# A minibinder against a pterin diphosphokinase, one side chain at a time

The starting design is a 72-residue minibinder that rests a helix and a small sheet against its target, 2-amino-4-hydroxy-6-hydroxymethyldihydropteridine diphosphokinase from the Terrabacteria group.

Target sequence: MPPRRREATAFLGLGSNLGDRLAHLQDAVDLLHSRPGLRVVKLSSAYETEPVGGEHVGDEFLNLVVRVATRASPQRLLTASQAVEQALGRVRTVRWGPRTIDVDILLYDQRAVQTRRLQIPHPRLHERAFVLVPLCELAPDHPLPDGRTVAEVRDALGAAAGVEVSQLEVELPTSRNGGARA

Starting design: LSVDSLSPDIKARLRQAGEDALEDYPEAPRDEVVITIRPLFQAKGYQWFEIAVSWGDETIIVYYAIPLEELQ

Predicted starting complex, target first:
């Protein structure tokens, strides 16, 4: 018999800048939680983030970070993340653009991995206040391979201009159903 | 720190991290894969390990940190 895979902790960044952003984030959280072997355990606050400079075209993003408990390998978690993007983007992007939702793997346990499809920690983590700020709500002391913590990387970035806590709130699926696993 | 002194659970976790990375390389002939684990350094209450996964001329590196209290 193959041994049971150990449960891992992962952090996913979720973002939407198209249509009903809150509904897209809520749907993404619910879809992630519905997958076998994947549970959304905790959510950060949602943040409104402005495009940086003139390079970005579009609305402000609504971003948050989720902590998940998973028995999926990093590659299977990537596949799950992509399936959520496709389910929500395909419904919304038939006419207007590729993405109603982004789902990115930020951290997976205390691993650092760079393979052809997968870069963990996320390669742009250290440049992006819209990821670091919500991630730091959930995992400020998480170790990174350069010897810093998430909080230290956030502090090194400096002022988080254009990242503001939103009044929009995504709900944890277990708080709505009452049937959470321990 | 010696890898041989690690618990079977810790060794299995480190080896699994290397095997997980192989999922991006289905062409790797599994009977030729060598996984080598060595300790690196300690920082902020963690022991860092290097996990080298090699076959033929290819090598991929995975790093993994284990809390020091788990190494007892």
């Amino acid at each position: 018999m193959p041994p049971r895979r150990r449960e891992a902790t992962a952090f996913l960044g979720l973002g939407s800048n198209l249509g009903d952003r809150l509904a897209h984030l809520q749907d993404a959280v619910d879809l992630l939680h519905s997958r076998p072997g994947l549970r959304v355990v905790k959510l950060s606050s949602a943040y409104e983030t402005e495009p940086v400079g003139g390079e970005h075209v579009g609305d402000e993003f609504l971003n948050l970070v989720v902590r998940v408990a998973t028995r999926a390998s990093p590659q299977r978690l990537l596949t799950a993340s992509q399936a959520v993007e496709q389910a929500l983007g395909r419904v919304r992007t038939v006419r207007w653009g590729p993405r109603t939702i982004d789902v990115d793997i930020l951290l997976y346990d205390q691993r650092a991995v760079q393979t052809r499809r997968l870069q963990i920690p996320h390669p742009r983590l250290h440049e992006r206040a819209f990821v670091l700020v919500p991630l730091c709500e959930l995992a400020p002391d998480h170790p990174l391979p350069d010897g810093r913590t998430v909080a230290e990387v956030r502090d090194a970035l400096g002022a988080a201009a254009g990242v503001e806590v939103s009044q929009l709130e995504v709900e944890l699926p277990t708080s709505r159903n009452g049937g959470a696993r321990a | 720190l010696s890898v041989d002194s690690l618990s079977p659970d810790i060794k299995a976790r480190l080896r699994q991290a290397g095997e997980d990375a192989l999922e991006d390389y289905p062409e790797a002939p599994r009977d030729e894969v060598v996984i080598t684990i060595r300790p690196l350094f300690q920082a902020k209450g963690y022991q860092w390990f290097e996990i080298a996964v090699s076959w033929g001329d290819e090598t991929i590196i995975v790093y993994y940190a284990i809390p020091l209290e788990e190494l007892q």

The binder's first helix and the following loop present acidic side chains to an arginine-rich surface. Its third strand forms backbone hydrogen bonds with target Q110 and A112, while its second lays aromatic rings against the target loop around P143. All structures here are models, and every effect on binding is computed from them rather than measured.

Each mutant is made from, and compared with, the best design so far, called the working design.

## The helix end and the sheet

The first substitution is E to N at position 23, where the helix glutamate hydrogen-bonds to target S73 and leans on Q75. This mutant is predicted to bind less tightly than the starting design, and is set aside. Asparagine still meets target Q75 but loses the bond to S73, probably because it is shorter.

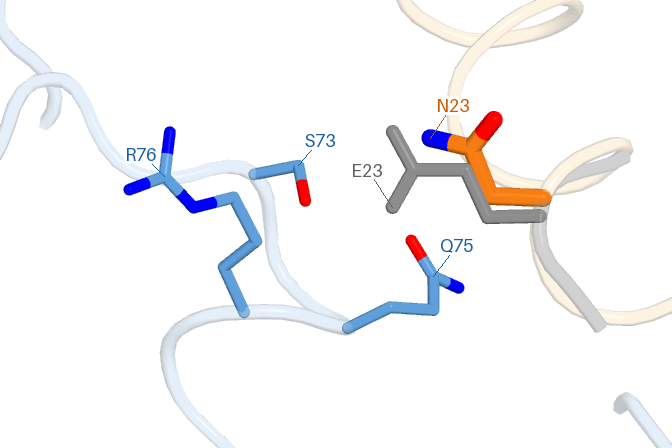
E to N at position 23, with the old side chain in gray, the new one in orange, and target S73, Q75 and R76 in blue. Here and below, any dashes link polar atoms that lie close in one sampled model; a bond that most other predictions lack is treated as absent in the text.

Next come W to G at position 48 and Y to A at position 63. The tryptophan covers target P143, L144 and P145, and the tyrosine lies against target A112. Together, the substitutions raise predicted affinity greatly, and this becomes the working design. G48 makes no lasting contact, A63 keeps only its backbone bond to target A112, and binder E23 gains a salt bridge to target R76. These contacts hardly explain so large a gain, and this mutant alone cannot say which substitution is responsible.

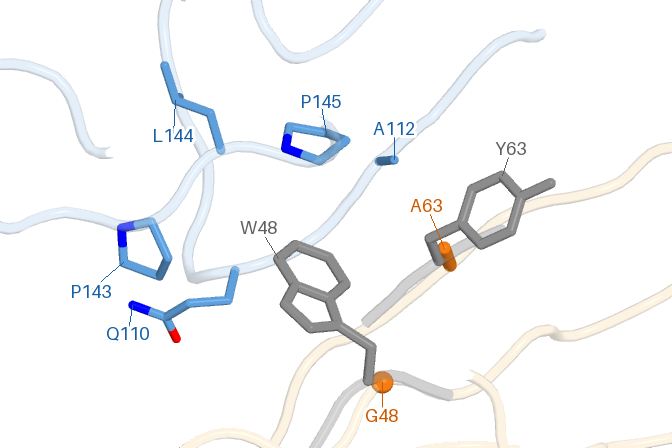
W to G at position 48 and Y to A at position 63, beside target Q110, A112 and P143 to P145.

D to Y at position 24 replaces an aspartate that hydrogen-bonds to target Q75 and T115 and pairs with R117. The mutant is computed to fall far short of the working design. It has no reliable modelled placement, so its contacts are unknown, but a bulky neutral ring plausibly disrupts this compact polar network.

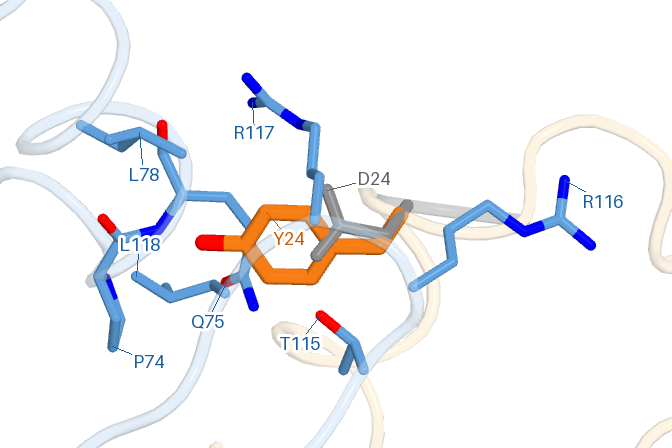
D to Y at position 24, laid onto the earlier design's pose, near target Q75, T115 and R117.

A to D at position 63 changes a residue whose only contact is its backbone bond to target A112. Applied to the working design, it is predicted to disfavor binding. That bond survives, and binder Y64 even gains one to target D109, so the contacts offer no explanation. One possibility is the cost of drawing a charge partly out of water without a partner.

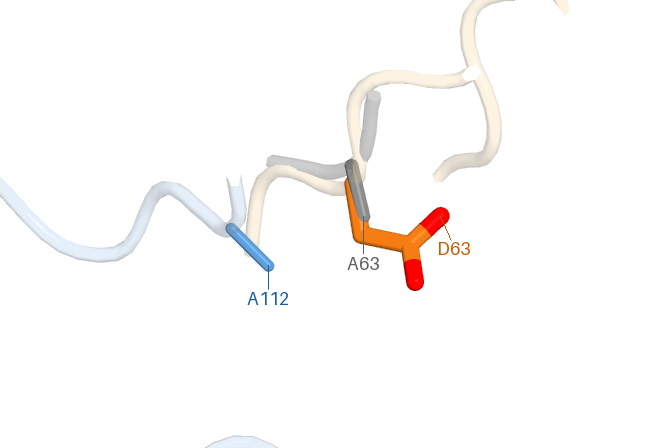
A to D at position 63, opposite target A112.

## Along the helix and into the loops

R to T at position 13 arrives with A to N at position 21. The arginine sits against target R6, like charge beside like, and the alanine grazes target Q75 and T115. Predicted binding worsens sharply. T13 scarcely reaches target R6, while N21 hydrogen-bonds to target Q75 and touches T115. Both changes look helpful on paper, but threonine and asparagine are poorer helix formers than the residues they replace, which may matter more.

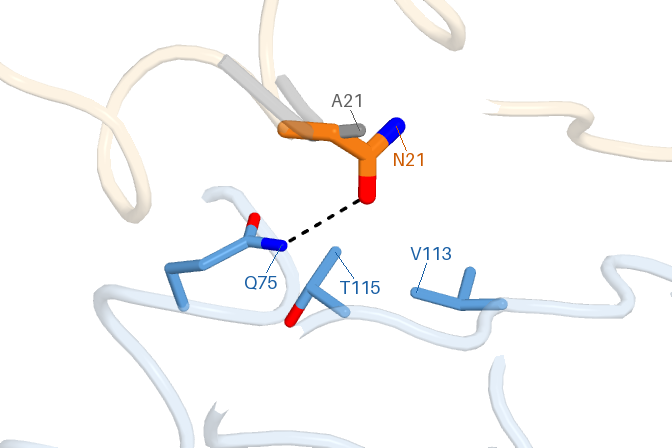
A to N at position 21, with target Q75, V113 and T115.

Another mutant combines D to P at position 9 with E to T at position 27. The aspartate only brushes target R6, and the glutamate forms a salt bridge with target R116. This variant is expected to bind far less tightly than the working design. Its position on the target is uncertain. Proline may disturb the helix and threonine cannot supply the charge, but their effects cannot be separated.

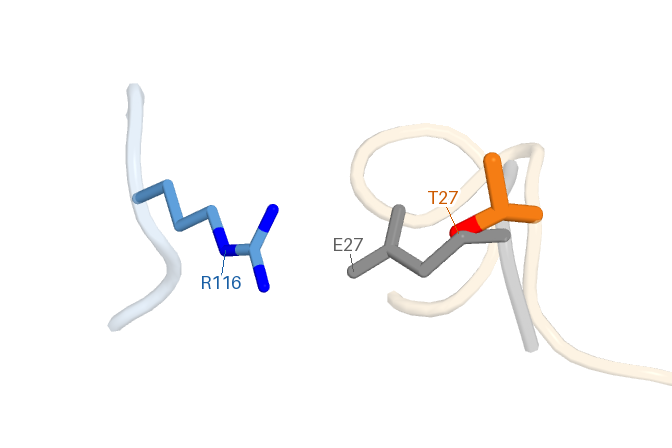
E to T at position 27, next to target R116.

E to D at position 23 is paired with K to L at position 44. The glutamate engages target S73, Q75 and R76, while the lysine runs along target G147 to T149 and pairs with E152. The combination lowers predicted affinity steeply. No dependable arrangement emerges, though a shorter reach at 23, a missing charge at 44, or both could be responsible.

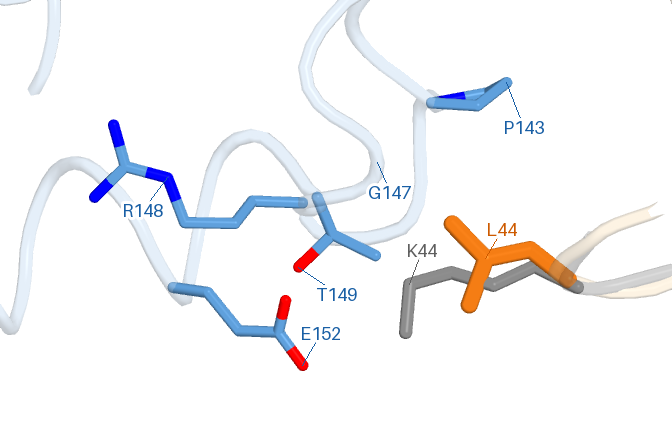
K to L at position 44, near target G147, R148, T149 and E152.

## The arginine patch and the proline loop

Q to E at position 16 comes with Y to Q at position 64. The glutamine makes glancing contact with target R5, and the tyrosine rests on target R111. The mutant is predicted to outperform the working design, and takes its place. E16 forms salt bridges with both arginines, and Q64 hydrogen-bonds to target R111 while still lying against it. Better pairing with this positive patch is the likely reason, though neither substitution is tested alone.

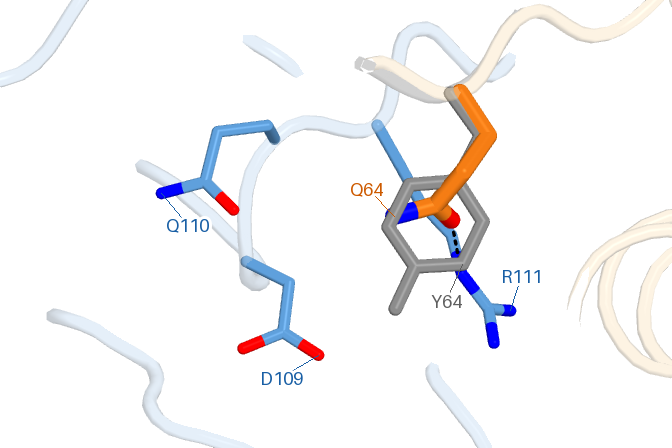
Y to Q at position 64, with target D109, Q110 and R111.

G to W at position 48 returns tryptophan to a site where glycine has no stable contact. In the model it favors binding, and it is carried forward. The ring spreads over target Q110, P143, L144 and P145, and binder F41 and A43 now meet target G147. A broad aromatic face probably suits the nonpolar proline rings. This also suggests that the earlier gain came from alanine at 63, despite the accompanying glycine.

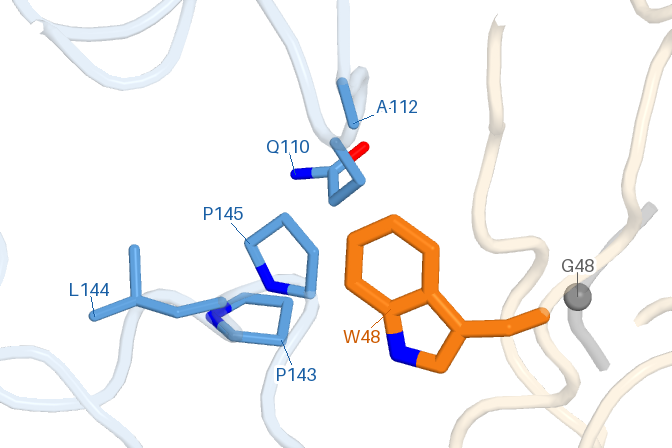
G to W at position 48, beside target Q110 and P143 to P145.

D to Q at position 9 is combined with A to W at position 17. The aspartate now pairs with target R6, and the alanine sits against target R111. Modelled binding worsens. Q9 loses touch with the target, while W17 reaches target P74, Y108 and R111 to V113, bonding to the backbone of A112. However, binder E16, D20 and Q64 each lose a contact, so crowding, the missing salt bridge, or both may outweigh the added surface.

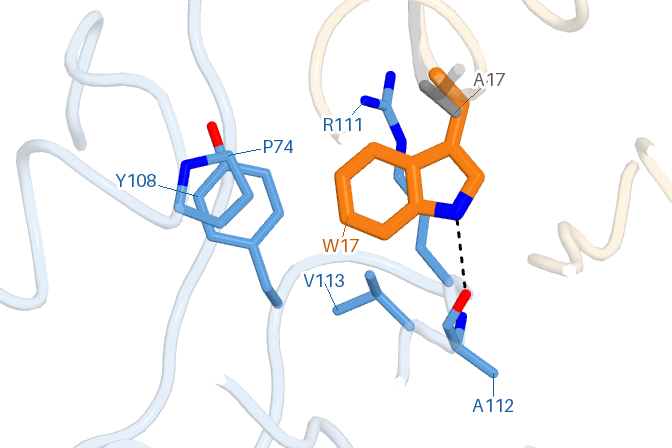
A to W at position 17, among target P74, Y108 and R111 to V113.

D to H at position 20 alters an aspartate that bridges target R5 and R111 and touches S73 and P74. The mutant is predicted to bind about as tightly as the working design, which stays in place. Histidine lies against target R5, S73 and P74 and hydrogen-bonds to R111. Those contacts apparently offset the lost salt bridges, including one from binder E16.

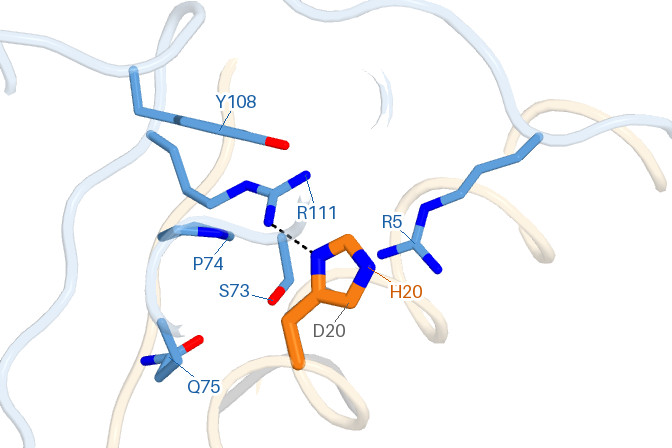
D to H at position 20, with target R5, S73, P74 and R111.

W to L at position 48 exchanges the ring covering target Q110 and P143 to P145 for a smaller nonpolar group. It cuts computed affinity heavily. Leucine only skims target P145, and binder F41 and V62 lose contacts too. Hydrophobicity alone seems insufficient without the breadth to span this loop.

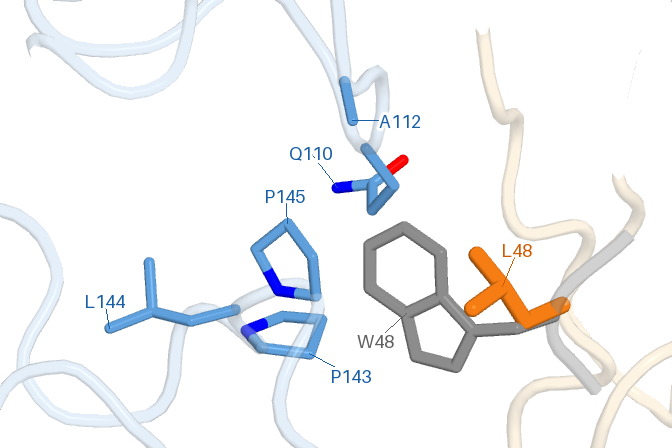
W to L at position 48, facing target Q110 and P143 to P145.

## The helix face and the strands beside it

D to L at position 20 accompanies A to T at position 65. The aspartate pairs with target R5 and R111, and the alanine touches target Q110 and bonds to its backbone. The mutant is predicted to underperform the working design by a wide margin. T65 adds a hydrogen bond to target Q110, but L20 touches only target S73, and binder E16 loses both salt bridges. Unlike histidine, leucine offers the arginines no polar partner, a plausible cause, although threonine may contribute.

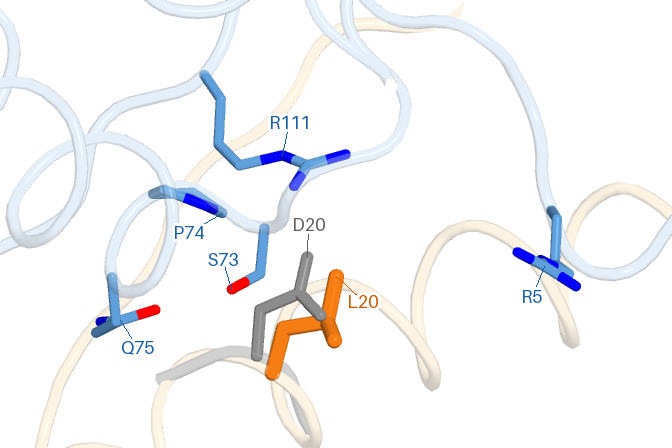
D to L at position 20, near target R5, S73, P74 and R111.

D to W at position 24 comes with Y to M at position 46. The aspartate links target Q75, T115 and R117, and the tyrosine rests on target Q110 and P143. Applied together, they are expected to disfavor binding. M46 keeps the same partners, though binder W48 slips off target P143. W24 adds contact with target L78 and L118 but gives up the aspartate's hydrogen bonds and salt bridge, which may be the costlier trade.

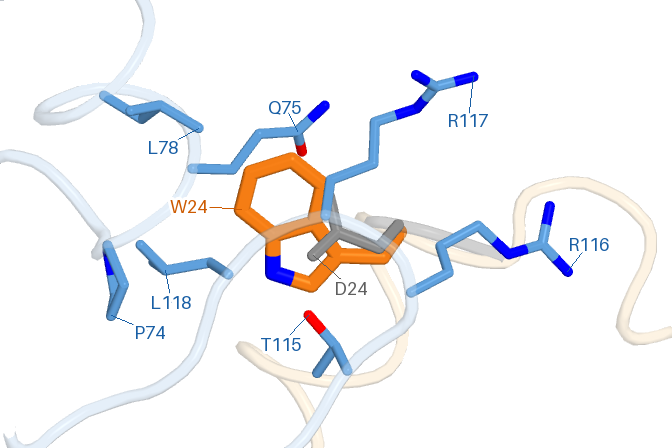
D to W at position 24, among target Q75, L78, T115, R117 and L118.

D to E at position 9 joins Q to L at position 64. The aspartate pairs with target R6, and the glutamine hydrogen-bonds to target R111. Predicted binding holds about level, and the working design is unchanged. E9 makes no persistent contact, and L64 lies against target Q110 and R111. Neither lost polar interaction seems essential, perhaps because leucine's packing compensates.

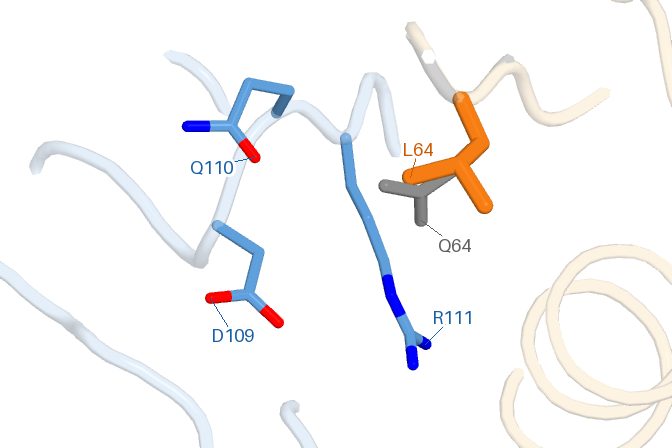
Q to L at position 64, beside target D109, Q110 and R111.

Y to I at position 25 is paired with F to W at position 41. The tyrosine lies along target T115 and R116, bonding to the latter's backbone, and the phenylalanine touches target G147. This mutant is modelled as binding less tightly than the working design. I25 has no consistent contact and W41 only grazes target P145, so poorer fit at either site could explain the decline.

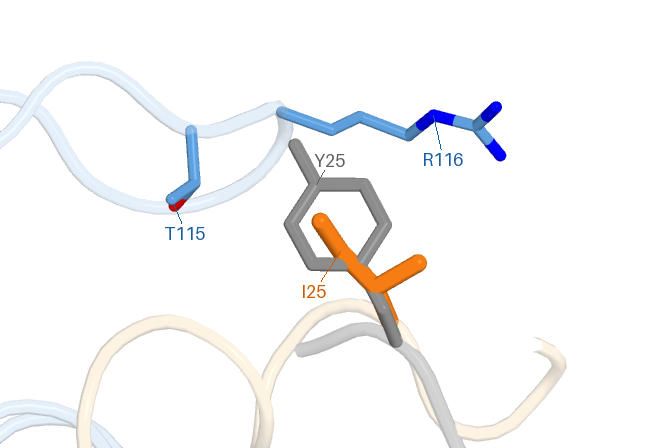
Y to I at position 25, with target T115 and R116.

## The whole interface

The best design overall carries Q to E at position 16, Y to A at position 63 and Y to Q at position 64, with W48 restored. Its interface is modelled with confidence, and its predicted binding is far better than the start's.

Final design: LSVDSLSPDIKARLREAGEDALEDYPEAPRDEVVITIRPLFQAKGYQWFEIAVSWGDETIIVAQAIPLEELQ

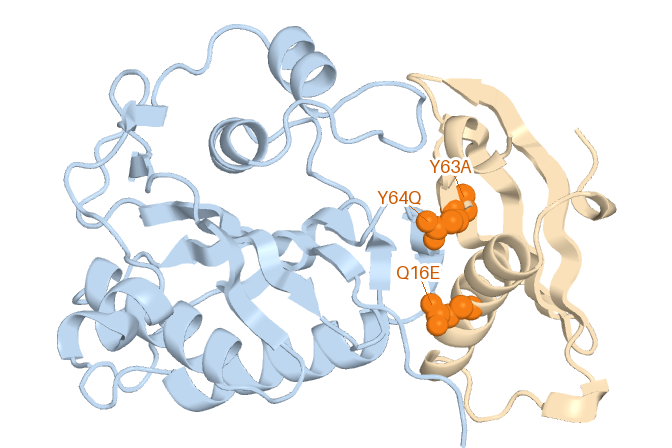
The final complex, with the target in pale blue, the binder in pale orange, and side chains that differ from the start as orange spheres.

The predictions favor an acidic helix face: binder E16 and D20 toward target R5 and R111, E23 reaching target S73, and D24 among target Q75, T115 and R117. Histidine is tolerated at 20. On the sheet, they favor a broad tryptophan at 48 over the target's proline loop and a small, uncharged alanine at 63, where the backbones pair. Position 64 appears to accept glutamine or leucine. Binder Y25, E27 and K44 seem worth keeping, though each is changed only alongside another residue.

The predictions argue against shrinking 48, shortening 23, placing an aspartate at 63 or putting a large ring at 24. Paired substitutions also caution against bulk at 17, leucine at 20 and poor helix formers along the helix. Extra contacts appear to count for little here when they displace the polar pairings already in place.